# Mutating a nanobody against a bacterial phosphomevalonate dehydratase-like protein

The target is a bacterial protein containing a phosphomevalonate dehydratase small subunit-like domain, and the binder is a 115-residue nanobody.

Target sequence: MVTRLDVRCVVSGKCSGQVIATTQSISFWGVVDPHTGTICDPRHELFGQSVSGKVLVFPEGKGSSTGSLIMLELVRRGKAPAAIVNVVTEPILATGPIVCKHFYKQEIPVVTIDRDGFAALQTGQTVTVDSDKGWITIEK

Starting nanobody: QLQLVESGGGLVQAGGSMRLSCAASRNSGIVIYGWHRQAPGKQRELVAKILLGEPDYADSVKGRFTISRDNTKNTVYLQMNSLKVEDTAVYYCAAFSLALQRIYWGQGTQVTVSS

The two are predicted to dock like this:
Amino acid sequence: MVTRLDVRCVVSGKCSGQVIATTQSISFWGVVDPHTGTICDPRHELFGQSVSGKVLVFPEGKGSSTGSLIMLELVRRGKAPAAIVNVVTEPILATGPIVCKHFYKQEIPVVTIDRDGFAALQTGQTVTVDSDKGWITIEK
Amino acid sequence: QLQLVESGGGLVQAGGSMRLSCAASRNSGIVIYGWHRQAPGKQRELVAKILLGEPDYADSVKGRFTISRDNTKNTVYLQMNSLKVEDTAVYYCAAFSLALQRIYWGQGTQVTVSS
Repeated sequence: MVTRLDVRCVVSGKCSGQVIATTQSISFWGVVDPHTGTICDPRHELFGQSVSGKVLVFPEGKGSSTGSLIMLELVRRGKAPAAIVNVVTEPILATGPIVCKHFYKQEIPVVTIDRDGFAALQTGQTVTVDSDKGWITIEK
Repeated sequence: QLQLVESGGGLVQAGGSMRLSCAASRNSGIVIYGWHRQAPGKQRELVAKILLGEPDYADSVKGRFTISRDNTKNTVYLQMNSLKVEDTAVYYCAAFSLALQRIYWGQGTQVTVSS
């Protein structure tokens, strides 16, 4: 049986990857090292872990104009997350994935999920994110 | 509001050359310019981009097309050489403004390559 979670599309795309989840907010400026794709803020619970190729799940992000440049550099280096899943997605957080889609042909789906779905996504799960169909499927 | 205006399109014989221009209405912190094209019945595709002076090209146009920008005029150019019939498309200028946090698109200009 495949577990299916409903999501709302913010940036279209489809991918599969392993979940890395946190209840702490993430701002790409200051938290993610653009050279390595690693969480570099020592105060963050994911410190030292890589977002590269992961389905990155966090409740909300603090947006910034420079965060979109961090995302572009992550894509350029092949270190970007596969997808972003939030409870609340600020519009400025979506800018980087949108720019990467149009200028790098890199799909990084961004979806909004309710709190029950957020709680169901756990680090280590393999999932498929399909923003156009509006769901995440968890592999069993 | 930032506006992009393309010019320079038209009819050209295969093997010929053409230069497209795209003027931005103001200097609004544009960090990427790109040229996309859409041929009849096909999806729009990126053919060239320039990030802060570093160009990059789709494989189908490498060696034939050159993107450049003039920051003092807020203008990006696409020099197209050795044109082929399959280069026929509407060409769109795109720009990402970091300051405005938006992608802006031009209206498009038709390029027709006849054999």

The target site is largely helical, with polar Ser65, Ser68 and Thr95, nonpolar Leu69, Leu72 and Val99, charged Glu73 and Arg76, and the rings of His102, Phe103 and Tyr104. Numbering is sequential along each chain, not an antibody scheme. All structures and outcomes here are computed predictions, and experiments might disagree. Each variant is compared with the parent sequence, the best design so far.

## 1. Leucine 98 to valine, isoleucine 103 to proline

Once these CDR3 mutations are made, the predicted interaction is severely undermined. In the parent sequence, Leu98 rests against target Ser65 and Leu69, while Ile103 meets target Ile98, Val99, His102 and Phe103. The variant cannot be placed reliably. Proline may distort the backbone, but its effect is not isolated.

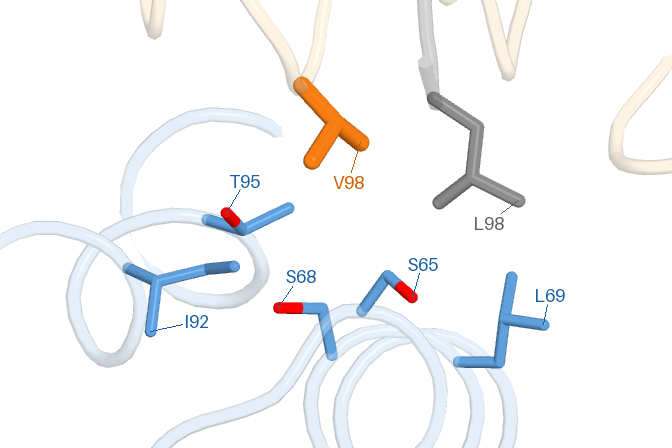
Leucine 98 to valine, with the old side chain gray, the new one orange and target residues, including Ser65 and Leu69, blue. Only one of the repeated predictions is pictured each time, with dashes for its possible hydrogen bonds; only those that persist from model to model count as bonds in the text.

## 2. Phenylalanine 96 to lysine, leucine 98 to phenylalanine

Modelling this CDR3 pair suggests poorer binding. Binder Phe96 originally lies against target Thr95 and Val99, and the new contacts are uncertain. Burying a charged lysine there is plausibly costly, although the ring at 98 may contribute.

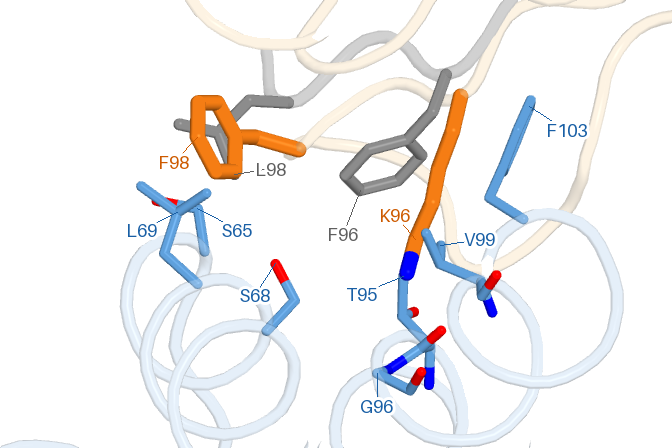
Phenylalanine 96 to lysine and leucine 98 to phenylalanine, overlaid on the parent's pose near target Leu69, Thr95 and Val99.

## 3. Leucine 98 to isoleucine, isoleucine 103 to tyrosine

This pair is predicted to underperform the parent sequence badly. No dependable binding geometry emerges. Tyrosine may be too large for the space binder Ile103 occupies, but either mutation could be responsible.

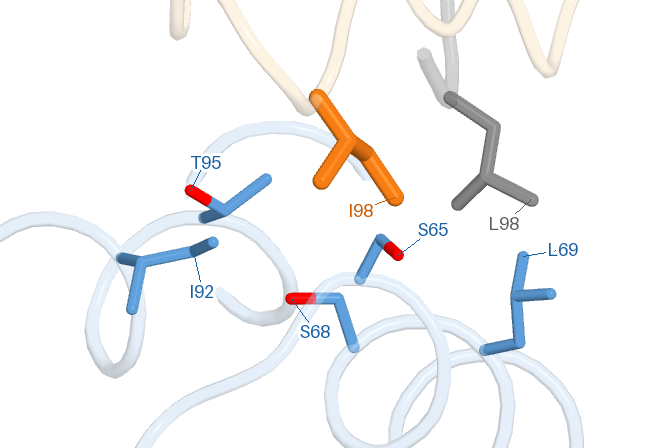
Leucine 98 to isoleucine, beside target Ser65, Ser68 and Leu69.

## 4. Leucine 98 to tyrosine

The computed reading of this mutation is probably no real difference in affinity, so the parent sequence stays. Tyrosine keeps leucine's contacts with target Ser65 and Leu69, and binder Val31 also reaches that Leu69. Position 98 apparently has room for a ring without benefiting from it.

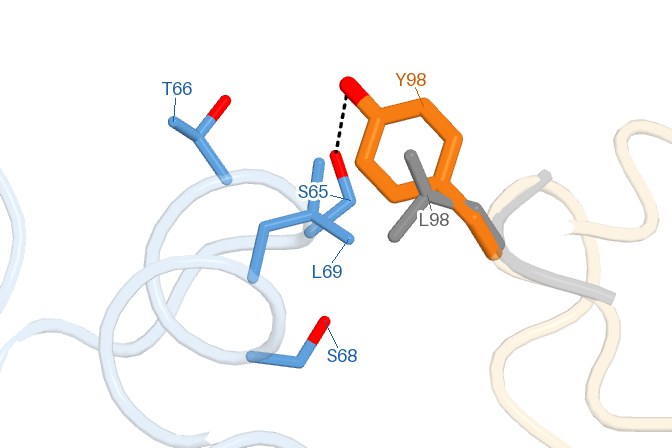
Leucine 98 to tyrosine, beside target Ser65, Thr66 and Leu69.

## 5. Alanine 95 to tyrosine, isoleucine 103 to leucine

For this CDR3 variant, predicted binding is far weaker than the parent's. Binder Ala95 only grazes target Phe103, and the variant has no trustworthy placement. Tyrosine's bulk or leucine's different branching could disturb the fit.

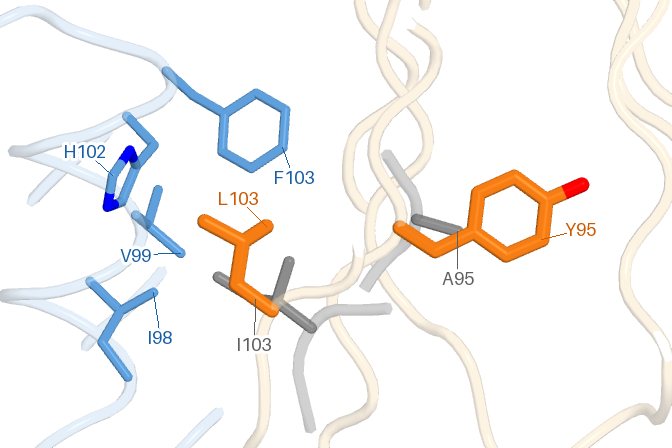
Alanine 95 to tyrosine and isoleucine 103 to leucine, near target Val99, His102 and Phe103.

## 6. Isoleucine 32 to tyrosine

Once this CDR1 mutation is made, the modelled interaction is greatly weakened. Binder Ile32 sits against target Leu72 and Phe103. Tyrosine's contacts cannot be assigned, but its larger, hydroxyl-bearing side chain may fit this nonpolar patch poorly.

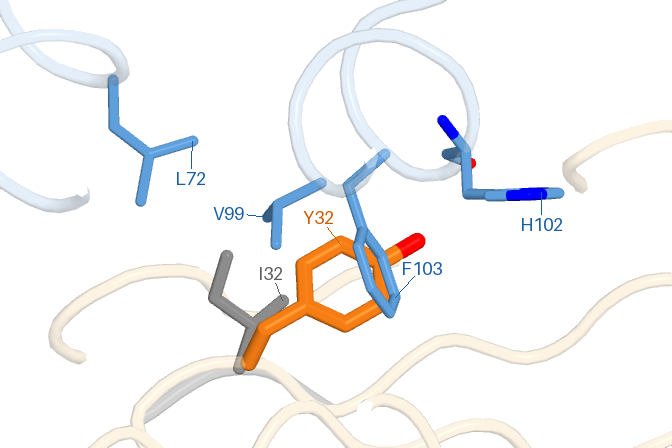
Isoleucine 32 to tyrosine, overlaid on the parent's pose near target Leu72 and Phe103.

## 7. Leucine 98 to tyrosine, isoleucine 103 to phenylalanine

Modelling this pair suggests much poorer binding, and the complex is uncertain. Since Tyr98 alone is tolerated, the mutation at binder position 103 is the likely cause. A rigid ring presumably cannot reproduce isoleucine's fit against target Val99, His102 and Phe103.

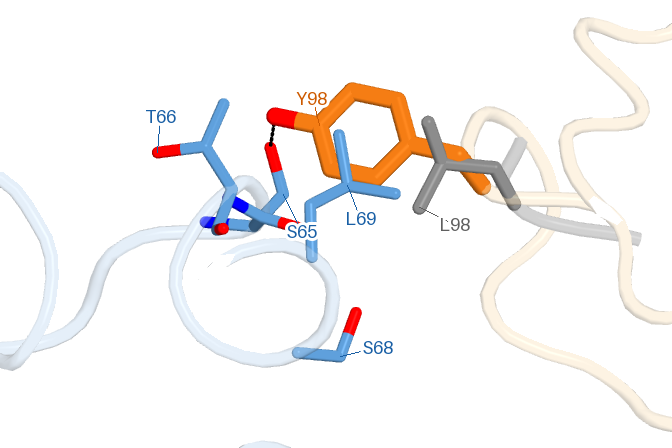
Leucine 98 to tyrosine, with target Ser65, Ser68 and Leu69.

## 8. Leucine 98 to asparagine

This variant is predicted to outperform the parent sequence and replaces it. Asparagine still touches target Ser65 and Leu69, and its amide adds a hydrogen bond to the Ser65 backbone. That bond plausibly explains the gain at this partly polar surface, even though binder Ile32 loses contact with target Leu72.

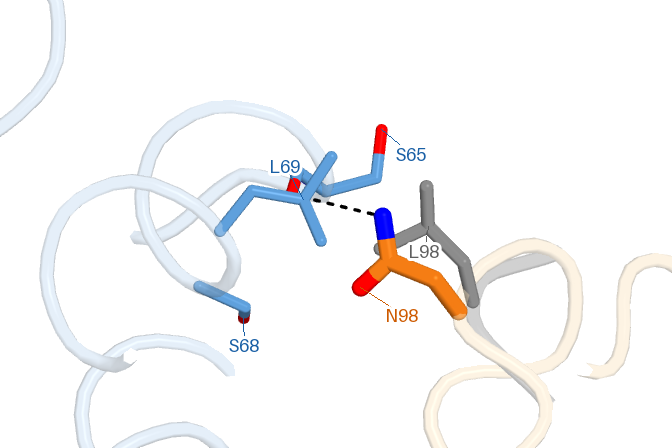
Leucine 98 to asparagine, beside target Ser65, Ser68 and Leu69.

## 9. Lysine 49 to threonine, leucine 52 to arginine

The prediction for this CDR2 pair is a probable gain in affinity, and both mutations are carried forward. Binder Lys49 touches target Phe103 and Tyr104 and hydrogen-bonds to the Phe103 backbone; threonine keeps only the packing against Phe103. Binder Leu52 has no consistent partner, and arginine merely brushes target Leu69 and Glu73.

Elsewhere, binder Val31 gains contact with target Leu69, and binder Ile32 with target Leu72 and Tyr104, while binder His36 and Gln101 lose some contacts. A shorter residue at 49 may let CDR1 settle closer, but this variant does not separate the mutations.

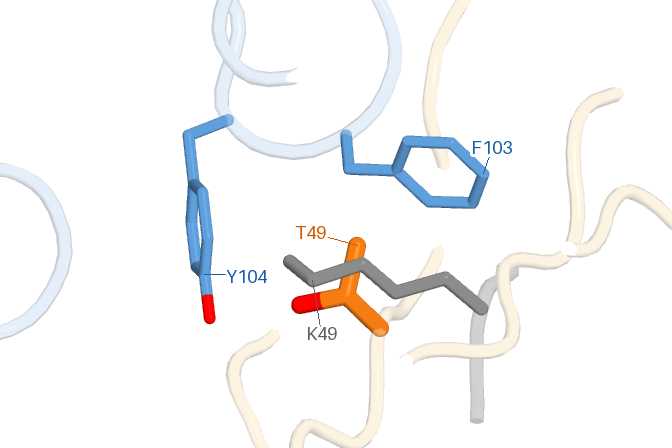
Lysine 49 to threonine, beside target Phe103 and Tyr104.

## 10. Phenylalanine 96 to isoleucine

This variant's computed binding is far weaker than that of the parent sequence. Binder Phe96 by now spans target Ser68, Leu72, Thr95, Val99 and Phe103, whereas isoleucine reaches only the last two. The broad ring seems necessary to fill this space, and a new salt bridge from binder Glu54 to target Arg76 does not compensate.

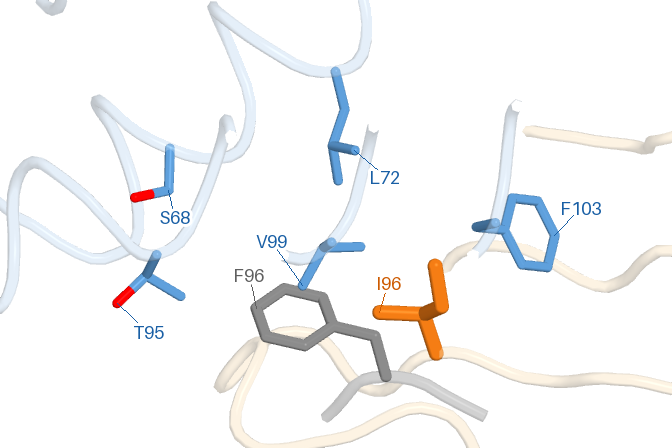
Phenylalanine 96 to isoleucine, among target Ser68, Leu72, Thr95, Val99 and Phe103.

## 11. Isoleucine 32 to tryptophan

Once this mutation is made, the predicted interaction is sharply undermined. Tryptophan retains contact with target Leu72, Phe103 and Tyr104 and adds a hydrogen bond to Tyr104, so its own contacts do not explain the loss. Its bulk may shift the framework: binder His36 moves its hydrogen bond from the backbone of target His102 to that of Phe103, and binder Leu46 leaves target Phe103 and Lys105.

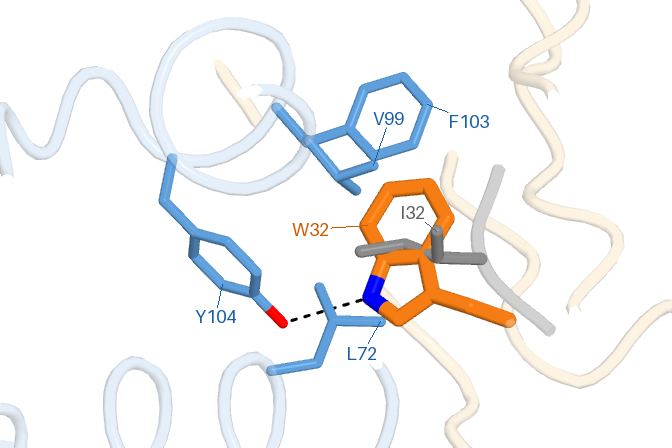
Isoleucine 32 to tryptophan, among target Leu72, Phe103 and Tyr104.

## 12. Aspartate 56 to phenylalanine, isoleucine 103 to threonine

Modelling these mutations suggests much poorer binding. In the parent, Asp56 of CDR2 lies against target Tyr104; the variant cannot be positioned with confidence. Smaller, polar threonine may cover target Val99 and Phe103 less well than isoleucine, though binder Phe56 could also be responsible.

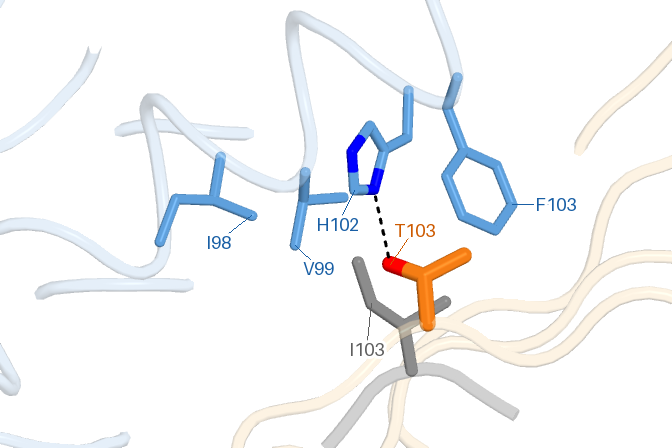
Isoleucine 103 to threonine, near target Val99, His102 and Phe103.

## 13. Glutamate 54 to arginine, aspartate 56 to isoleucine

This CDR2 pair is predicted to fall far below the parent sequence. Binder Glu54 rests against target Arg76. Its replacement forms a salt bridge with target Glu73 but brings positive charge close to target Arg76 and Arg77. Binder Ile56 still touches target Tyr104, while binder Ile32 and Leu51 both lose target Leu72. Repulsion is a plausible cause, though not an isolated one.

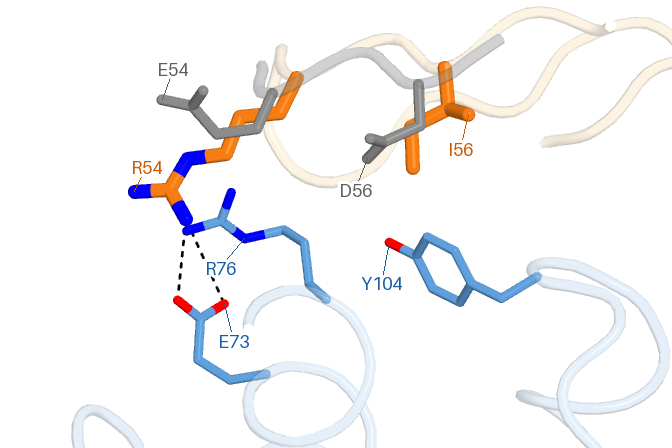
Glutamate 54 to arginine and aspartate 56 to isoleucine, near target Glu73, Arg76 and Tyr104.

## 14. Glutamate 54 to histidine, asparagine 98 to leucine

The computed reading is probably a gain in affinity, and this variant becomes the parent sequence. Histidine, like glutamate, lies against target Arg76. The restored Leu98 touches target Leu69 but gives up asparagine's bond to target Ser65, while binder Gln101 regains a hydrogen bond to target Ser68. The earlier advantage of asparagine over leucine hints that His54 supplies the gain, but the surrounding sequence has changed since that comparison.

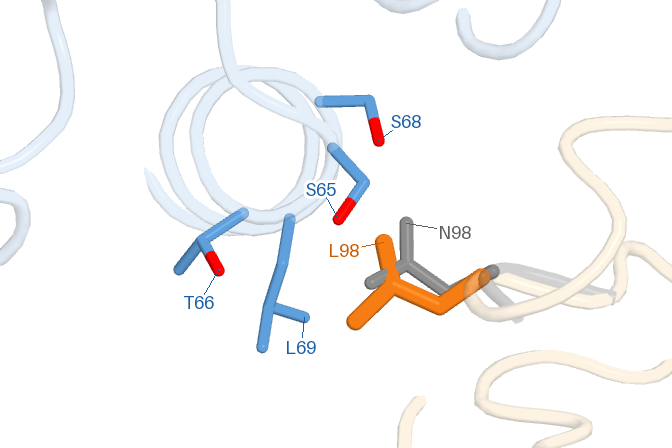
Asparagine 98 to leucine, beside target Ser65, Ser68 and Leu69.

## 15. Arginine 52 to leucine

This variant's predicted binding is on par with that of the parent sequence, which is kept. Both side chains touch target Leu69, so the charge appears dispensable. This points to Thr49 as the more useful mutation in variant 9.

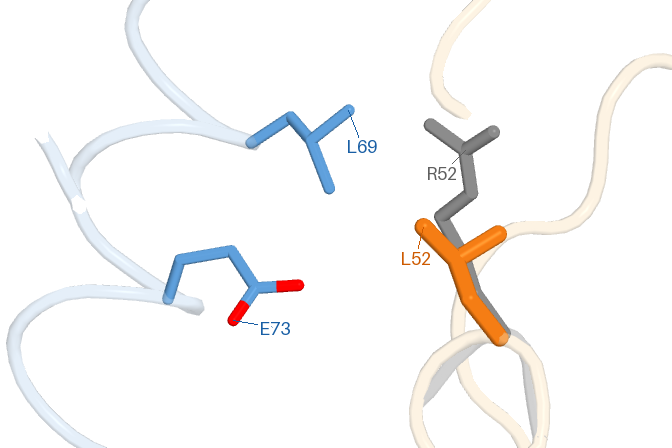
Arginine 52 to leucine, beside target Leu69 and Glu73.

## The resulting design

Variant 14 is the best overall and is predicted to bind far better than the starting nanobody. It carries lysine 49 to threonine, leucine 52 to arginine and glutamate 54 to histidine, with position 98 back to leucine.

Final sequence: QLQLVESGGGLVQAGGSMRLSCAASRNSGIVIYGWHRQAPGKQRELVATILRGHPDYADSVKGRFTISRDNTKNTVYLQMNSLKVEDTAVYYCAAFSLALQRIYWGQGTQVTVSS

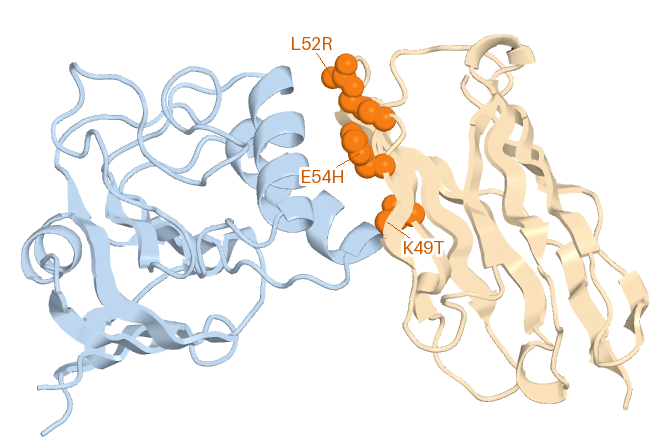
The final complex, with the target pale blue, the binder pale orange and side chains that differ from the start as orange spheres.

## What the target wants from a binder

The predictions favor a closely fitted nonpolar core over target Leu72, Val99 and Phe103: a phenylalanine ring at binder position 96, with isoleucines at 32 and 103. Around it, binder His36 and Gln101 supply hydrogen bonds, and Val31, Leu46 and Leu51 add packing. Short threonine at 49 and histidine at 54 belong to the favored combination, although neither is tested alone. Binder position 52 accepts leucine or arginine, and 98 accepts leucine, tyrosine or asparagine.

The predictions disfavor large aromatics at binder position 32 and removal of the ring at 96. On the less direct evidence of paired mutations, they also argue against replacing binder Ile103 or placing arginine at 54, close to target Arg76 and Arg77.